Designing a minibinder against a Streptomyces ferredoxin

The starting design is a helical minibinder of 86 residues that lays its first two helices against a ferredoxin from Streptomyces.

Target sequence: MSAAGTPTAREETGGGSRDGDWEVSVDRLSCTGTGMCVHAAPAFFGLVGGRSQALGSPVEPDETVLDAAENCPLEAIRVTERATGRVLAPEEF

Starting binder sequence: PSRFEIFRLYDLTMEMVVLWLQENPNVPQEIIRKAFYRVVRAMQKNLGASDALRDEAYDIIKKHDTPAAMAEETIKLFNDWVKANQ

Predicted structure:
């Protein structure tokens, strides 16, 4: 086991699930590219060309996905409940 | 990661927001402030800083008119906190 405590690379296999309840989208033009979303939800976001991208959608509900959307300064990430169309994140500040 | 490493992510994020806004000059002032509020909330949570520090940073953001000043004074506040809480 790693003794250094540094996060090790993990296998990122798209976060999508055909039966997932949540849609995840990213507006690449609003993304600052600092990697906050990847740090918050590494199973669901990656940086492609210096911009955030959802690795898959729809997804099974996951709190880190909501955190990524809530923490994005320019609200580039949107999470929507499929059954209702309700925007789950980001909430109005 | 150490508190300094976490702080550096948010310092960079503030810088990138300022640069993005320079490239996007017609963003309403309320949207600009919201962007910085979200960074502060995330930074406070990940550093383990108090709600009082967060609220002080929110007051800084409300009082300044330019993104650069919002970012600079907020980062100064958190940098001082990180130094004091090593």
């Amino acid at each position: 086991m790693s003794a250094a405590g540094t996060p090790t690379a993990r296998e990122e296999t798209g976060g999508g699930s055909r039966d997932g309840d949540w849609e995840v989208s990213v507006d690449r033009l609003s993304c600052t590219g600092t990697g906050m979303c990847v740090h918050a939800a590494p199973a669901f976001f990656g940086l492609v060309g210096g911009r955030s991208q959802a690795l898959g959608s729809p997804v099974e509900p996951d709190e880190t996905v909501l955190d990524a959307a809530e923490n994005c300064p320019l609200e580039a990430i949107r999470v929507t409940e499929r059954a209702t169309g309700r925007v789950l994140a980001p909430e109005e500040f | 990661p150490s508190r300094f490493e976490i702080f550096r992510l948010y310092d960079l994020t503030m810088e990138m927001v300022v640069l993005w806004l320079q490239e996007n000059p017609n963003v309403p002032q309320e949207i600009i402030r919201k962007a910085f509020y979200r960074v502060v909330r995330a930074m406070q949570k990940n550093l383990g800083a108090s709600d009082a520090l967060r609220d002080e940073a929110y007051d800084i953001i409300k009082k300044h008119d330019t993104p650069a000043a919002m970012a600079e004074e907020t980062i100064k506040l958190f940098n001082d906190w990180v130094k004091a809480n090593q």

The binder's first helix runs along the target's loop around Thr34 and reaches Met36 and His39 in the adjoining helix. Its second helix covers the target's Asn71, Pro73 and Phe93 and pairs basic side chains with nearby acidic ones. All structures and binding effects described here are computed predictions, not measurements. Each variant is made from, and compared with, the best design so far, called the reference.

Binder Leu9, in the first helix, rests against the target's His39. Does binding go up, go down or stay flat after L9V? It is predicted to go far down, so leucine stays. The variant cannot be placed reliably on the target. Valine is shorter and less suited to a helix, and either property could be responsible.

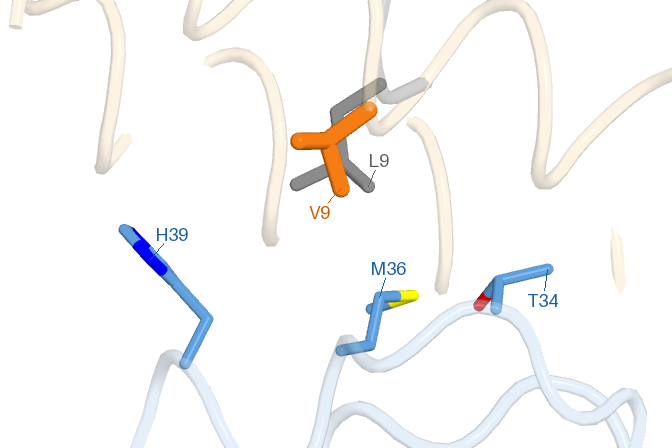
The L9V change, with the old side chain in gray, the new one in orange, and target Thr34, Met36 and His39 in blue. Dashes in these pictures mark polar contacts in a single prediction; a bond that most other predictions lack is treated as absent in the text.

Binder Asn46, in the second helix, has no consistent contact with the target. True or false: the N46E variant and the reference bind about equally? False; the variant is predicted to bind far better and becomes the reference. Glu46 lies against target His39 and hydrogen bonds to it, probably helped by its longer reach and a carboxylate that readily accepts such bonds. Elsewhere, binder Met16 and Trp20 add contacts with the target's loop, while binder Thr13 loses a hydrogen bond and Lys45 a salt bridge.

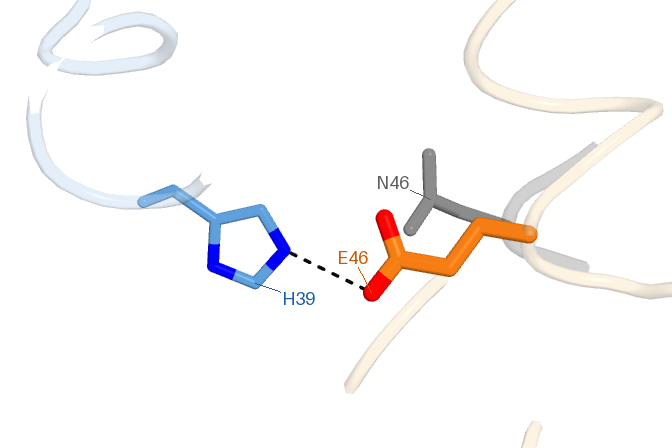
The N46E change beside target His39.

Binder Ala42, in the second helix, sits against target Asn71. Does A42L improve binding? No, it makes predicted binding much worse, and alanine is kept. No dependable bound arrangement emerges, which suggests that leucine is too large for the space.

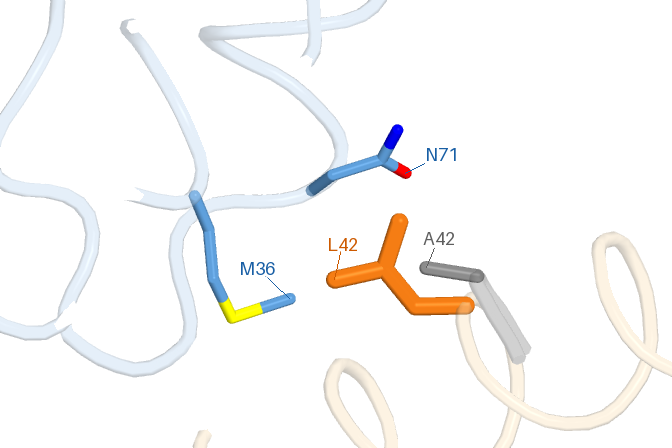
The A42L change with target Met36 and Asn71.

Binder Tyr10, in the first helix, leans on target Met36. If the reference acquired Y10E, which way would binding move? Steeply downward, by prediction, so the change is dropped. The variant has no trustworthy placement on the target. A charged carboxylate is probably a poor substitute for an aromatic ring beside a nonpolar methionine.

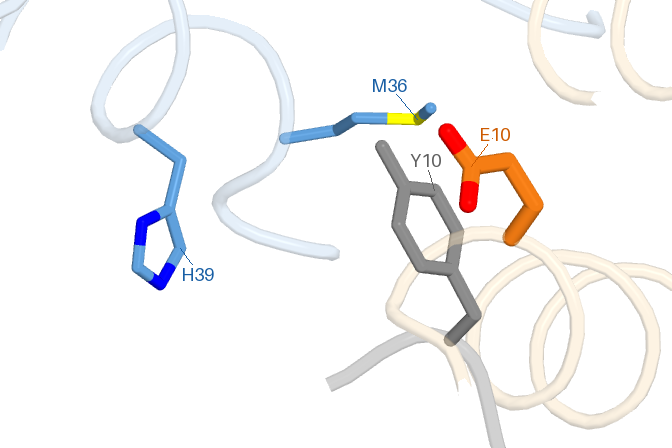
The Y10E change with target Met36 and His39.

A42V puts valine in place of the binder alanine that touches target Asn71. Does it leave affinity intact? No, predicted affinity drops sharply, and the reference stands. Val42 touches target Met36 as well as Asn71, and binder Arg41 gains a hydrogen bond to that asparagine. However, binder Arg38 and Arg41 lose their salt bridges to target Glu70, and Arg38 its hydrogen bond to the backbone of target Glu91. Even modest extra bulk seems to disturb the neighboring polar contacts.

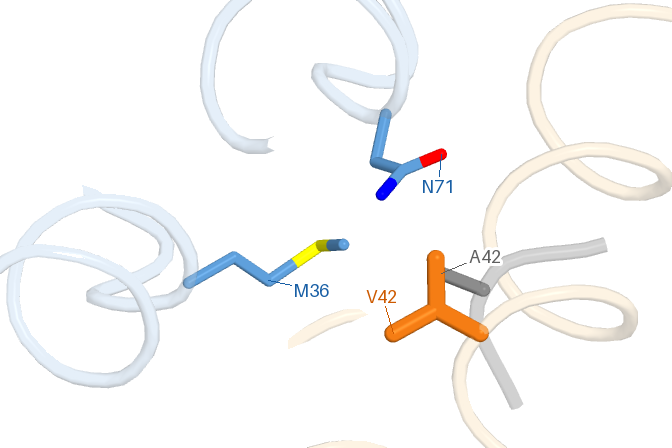
The A42V change with target Met36 and Asn71.

L9F replaces the binder leucine lying against target His39 with phenylalanine. Is that a good or a bad idea for binding? A good one: predicted affinity rises, and the change is carried forward. Phe9 meets both His39 and Met36 of the target, although binder Tyr10 largely gives up its contact with that methionine. The broad ring probably covers this face of the target's helix better than leucine does.

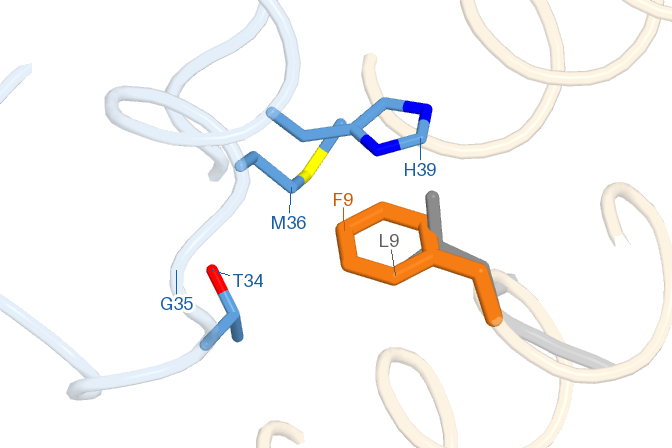
The L9F change with target Thr34, Gly35, Met36 and His39.

Binder Ile31, in the second helix, only grazes target Leu74. Is binding up, down or flat after I31T? About flat in the prediction, so the reference keeps isoleucine. Threonine makes the same glancing contact, suggesting that the position is too peripheral for this change in size and polarity to matter.

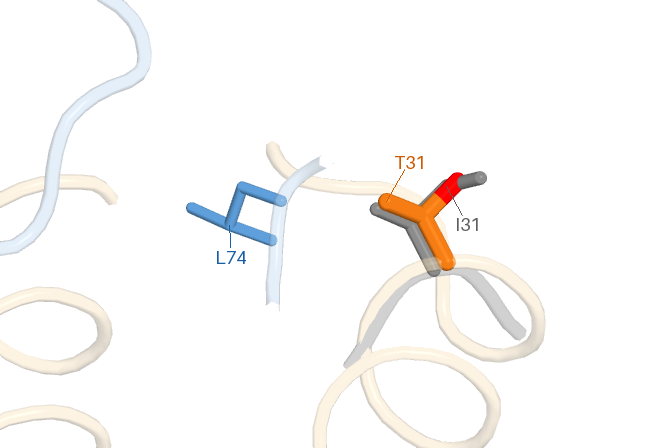
The I31T change beside target Leu74.

With Phe9 now in the binder, its Ala42 still sits against target Asn71. True or false: an A42L variant binds about as well as this reference? False; it is predicted to bind far worse and is set aside. Again there is no reliable model of the complex, so the apparent shortage of room persists.

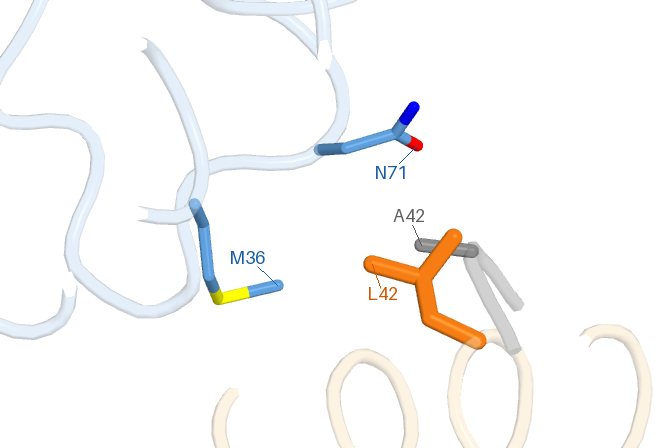
The A42L change, shown with target Met36 and Asn71.

Binder Tyr10 now only brushes target Met36 and His39. Does Y10A improve binding? No, computed binding is much worse, and tyrosine stays. Ala10 has no lasting contact with the target. Binder Pro1 reaches target His39, binder Leu12 and Thr13 gain contacts with target Thr34, and binder Trp20 leaves target Thr32. These shifts do not readily explain so large a loss, though the ring may help position the first helix.

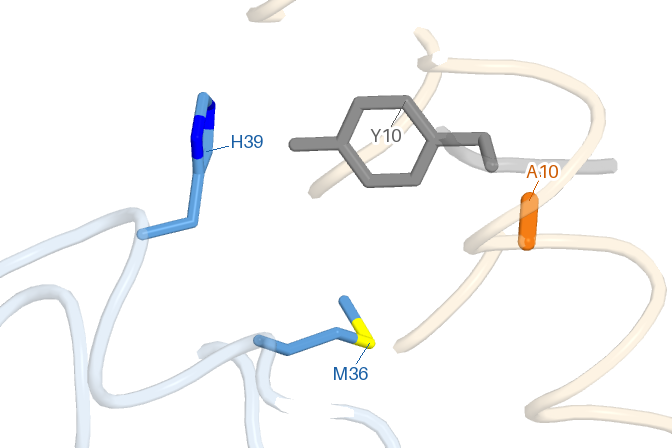
The Y10A change with target Met36 and His39.

Suppose the reference acquires A42K, trading the binder alanine against target Asn71 for a long, positively charged lysine. Which way would binding move? Far downward, according to the prediction, and alanine remains. No credible bound arrangement is found. Target Asp67 offers an opposite charge nearby, but any attraction appears unable to make up for the bulk.

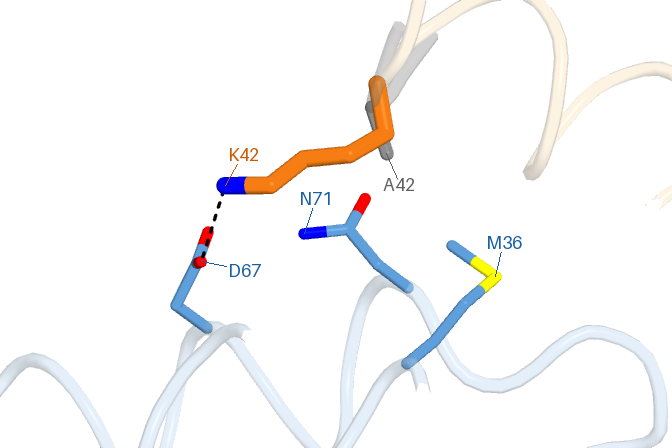
The A42K change with target Met36, Asp67 and Asn71.

Binder Arg38, in the second helix, forms salt bridges with target Glu70 and Glu75, hydrogen bonds to the target backbone at Glu70 and Glu91, and lies against target Pro73, Glu75 and Phe93. Does affinity survive R38M intact? No, it is predicted to fall steeply, so arginine is retained. The variant's position on the target is uncertain. Methionine offers a flexible nonpolar chain but neither the charge nor the hydrogen bond donors that this acidic patch seems to need.

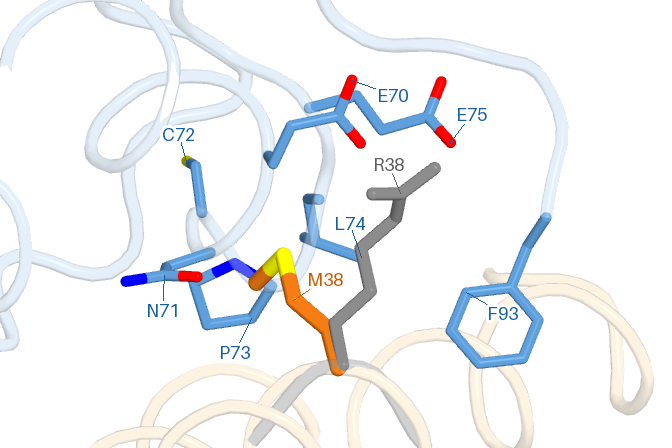
The R38M variant laid onto the earlier design's pose, with target residues including Glu70, Pro73, Glu75 and Phe93.

Binder Thr13, in the first helix, touches target Thr34 and Met36. Is T13A a good or a bad move for binding? A good one: modelled affinity increases, and this variant becomes the reference. Ala13 keeps those contacts, and binder Tyr10 settles back against target Met36. Threonine's hydrogen bond is already absent from the preceding reference, so alanine probably sacrifices little while fitting more closely and favoring the helix.

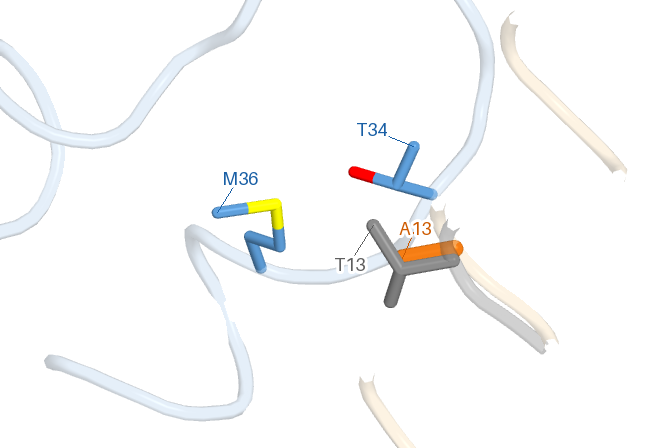
The T13A change with target Thr34 and Met36.

Binder Lys34, in the second helix, makes a salt bridge with target Glu92 and rests on target Phe93. Does K34R send binding up, send it down or leave it flat? Predicted binding is roughly flat, and lysine stays. Arg34 keeps the contact with Phe93 but lacks the salt bridge, suggesting that this charge pair near the target's chain end contributes little.

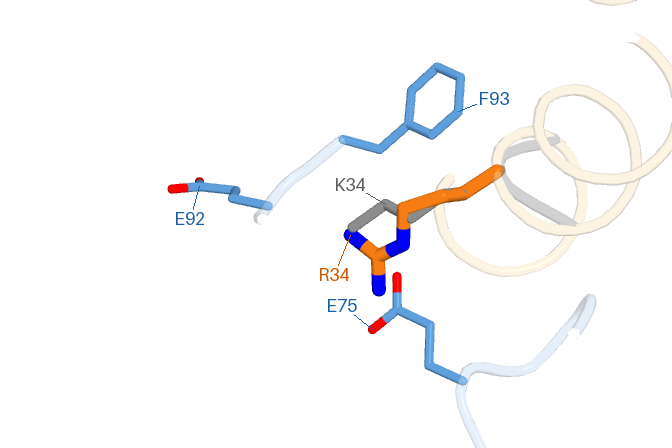
The K34R change with target Glu75, Glu92 and Phe93.

Binder Glu46 touches and hydrogen bonds to target His39, and E46N restores the starting residue. True or false: the variant and the reference bind about equally? False; the variant is expected to bind worse, so glutamate is kept. Asn46 only skims the histidine, and binder Arg38 loses its salt bridge to target Glu70 and its hydrogen bond to the backbone of target Glu91. The link to His39 may therefore help seat the second helix as a whole.

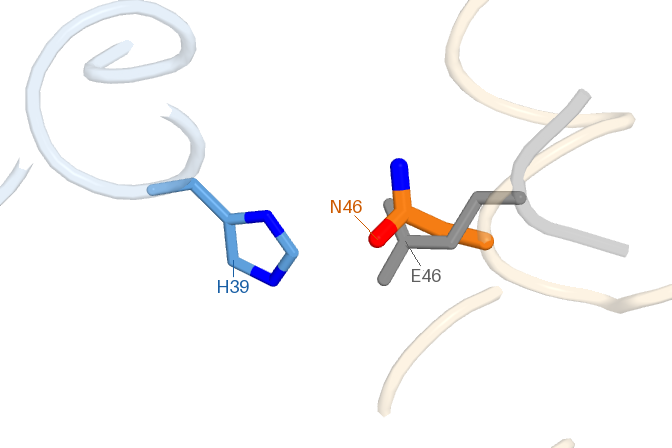
The E46N change beside target His39.

Binder Trp20, in the first helix, hydrogen bonds to the backbone of target Cys31 and lies against target Thr32 and Leu74. Does W20G improve binding? No, it is predicted to be roughly neutral, and the reference keeps tryptophan. Gly20 retains only a faint contact with Thr32. The contacts do not explain why removing such a large side chain costs so little.

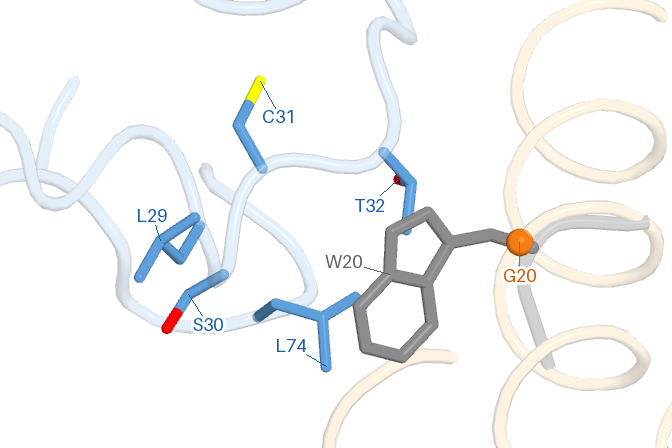
The W20G change with target Leu29, Ser30, Cys31, Thr32 and Leu74.

Binder Val39, in the second helix, nestles against target Met36 and Pro73. Were the reference to take on V39Y, where would binding go? Downward, in the prediction, so valine remains. Tyr39 touches Met36 but not Pro73. Binder Tyr10 also parts from that methionine and binder Arg38 from that proline, as though the large ring wedges the surfaces apart.

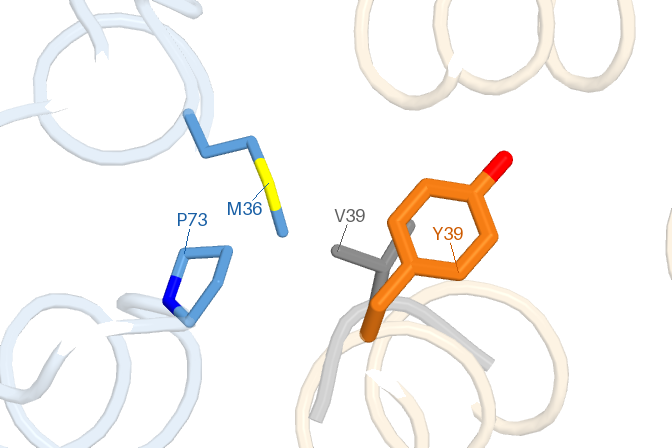
The V39Y change with target Met36 and Pro73.

Binder Ala13 fits against target Thr34 and Met36. Does A13Q leave affinity intact? No, predicted affinity drops, and alanine is kept. Gln13 preserves those contacts and adds a hydrogen bond to Thr34. Binder Trp20 and Ala35 gain contacts with target Ser30 and Leu74, respectively, while binder Met16 and Val39 lose theirs with target Gly33 and Met36. The longer side chain probably shifts the fit at a cost the new bond cannot repay.

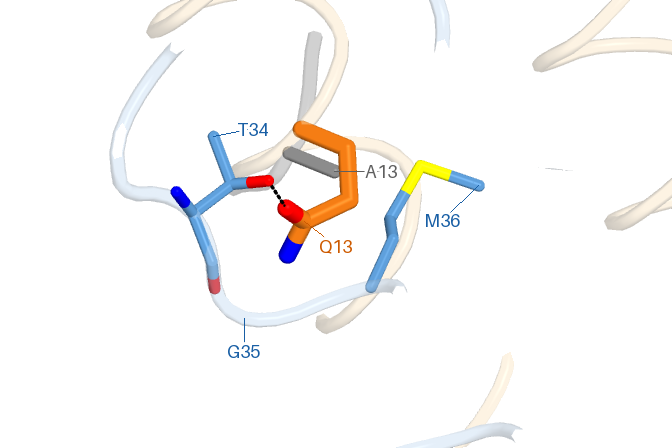
The A13Q change with target Thr34, Gly35 and Met36.

The best design overall carries N46E, L9F and T13A. It is predicted to bind far better than the starting design, and its interface is modelled with confidence.

Final binder sequence: PSRFEIFRFYDLAMEMVVLWLQENPNVPQEIIRKAFYRVVRAMQKELGASDALRDEAYDIIKKHDTPAAMAEETIKLFNDWVKANQ

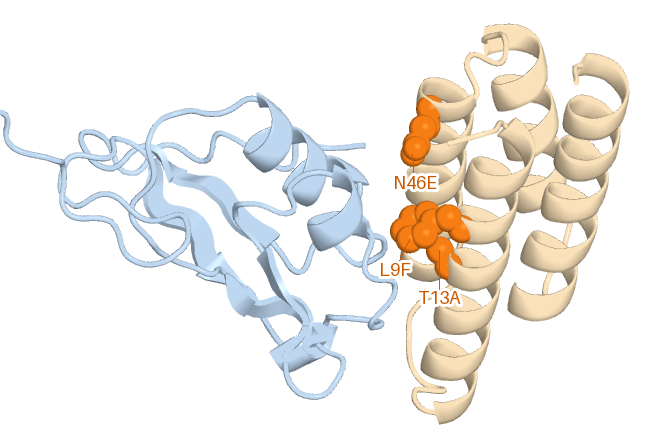
The whole final complex, with the target in pale blue, the binder in pale orange and the side chains that differ from the start as orange spheres.

Around the target's Met36 and His39, the predictions favor aromatic side chains at binder positions 9 and 10, phenylalanine and tyrosine respectively, and a glutamate at 46 that can hydrogen bond to the histidine. At the acidic patch formed by target Glu70 and Glu75, they favor binder Arg38, which combines charge pairing, backbone hydrogen bonds and close packing. Where the surfaces approach closely, they favor compact nonpolar binder residues: alanine at 13 and 42, and valine at 39.

The changes to avoid in the binder, by the same predictions, are shortening the side chain at 9, removing the ring at 10 or the arginine at 38, returning to asparagine at 46, and adding bulk at 13, 39 or especially 42, even when it brings a new contact. Binder positions 20, 31 and 34 appear more forgiving, although that rests on a single substitution at each.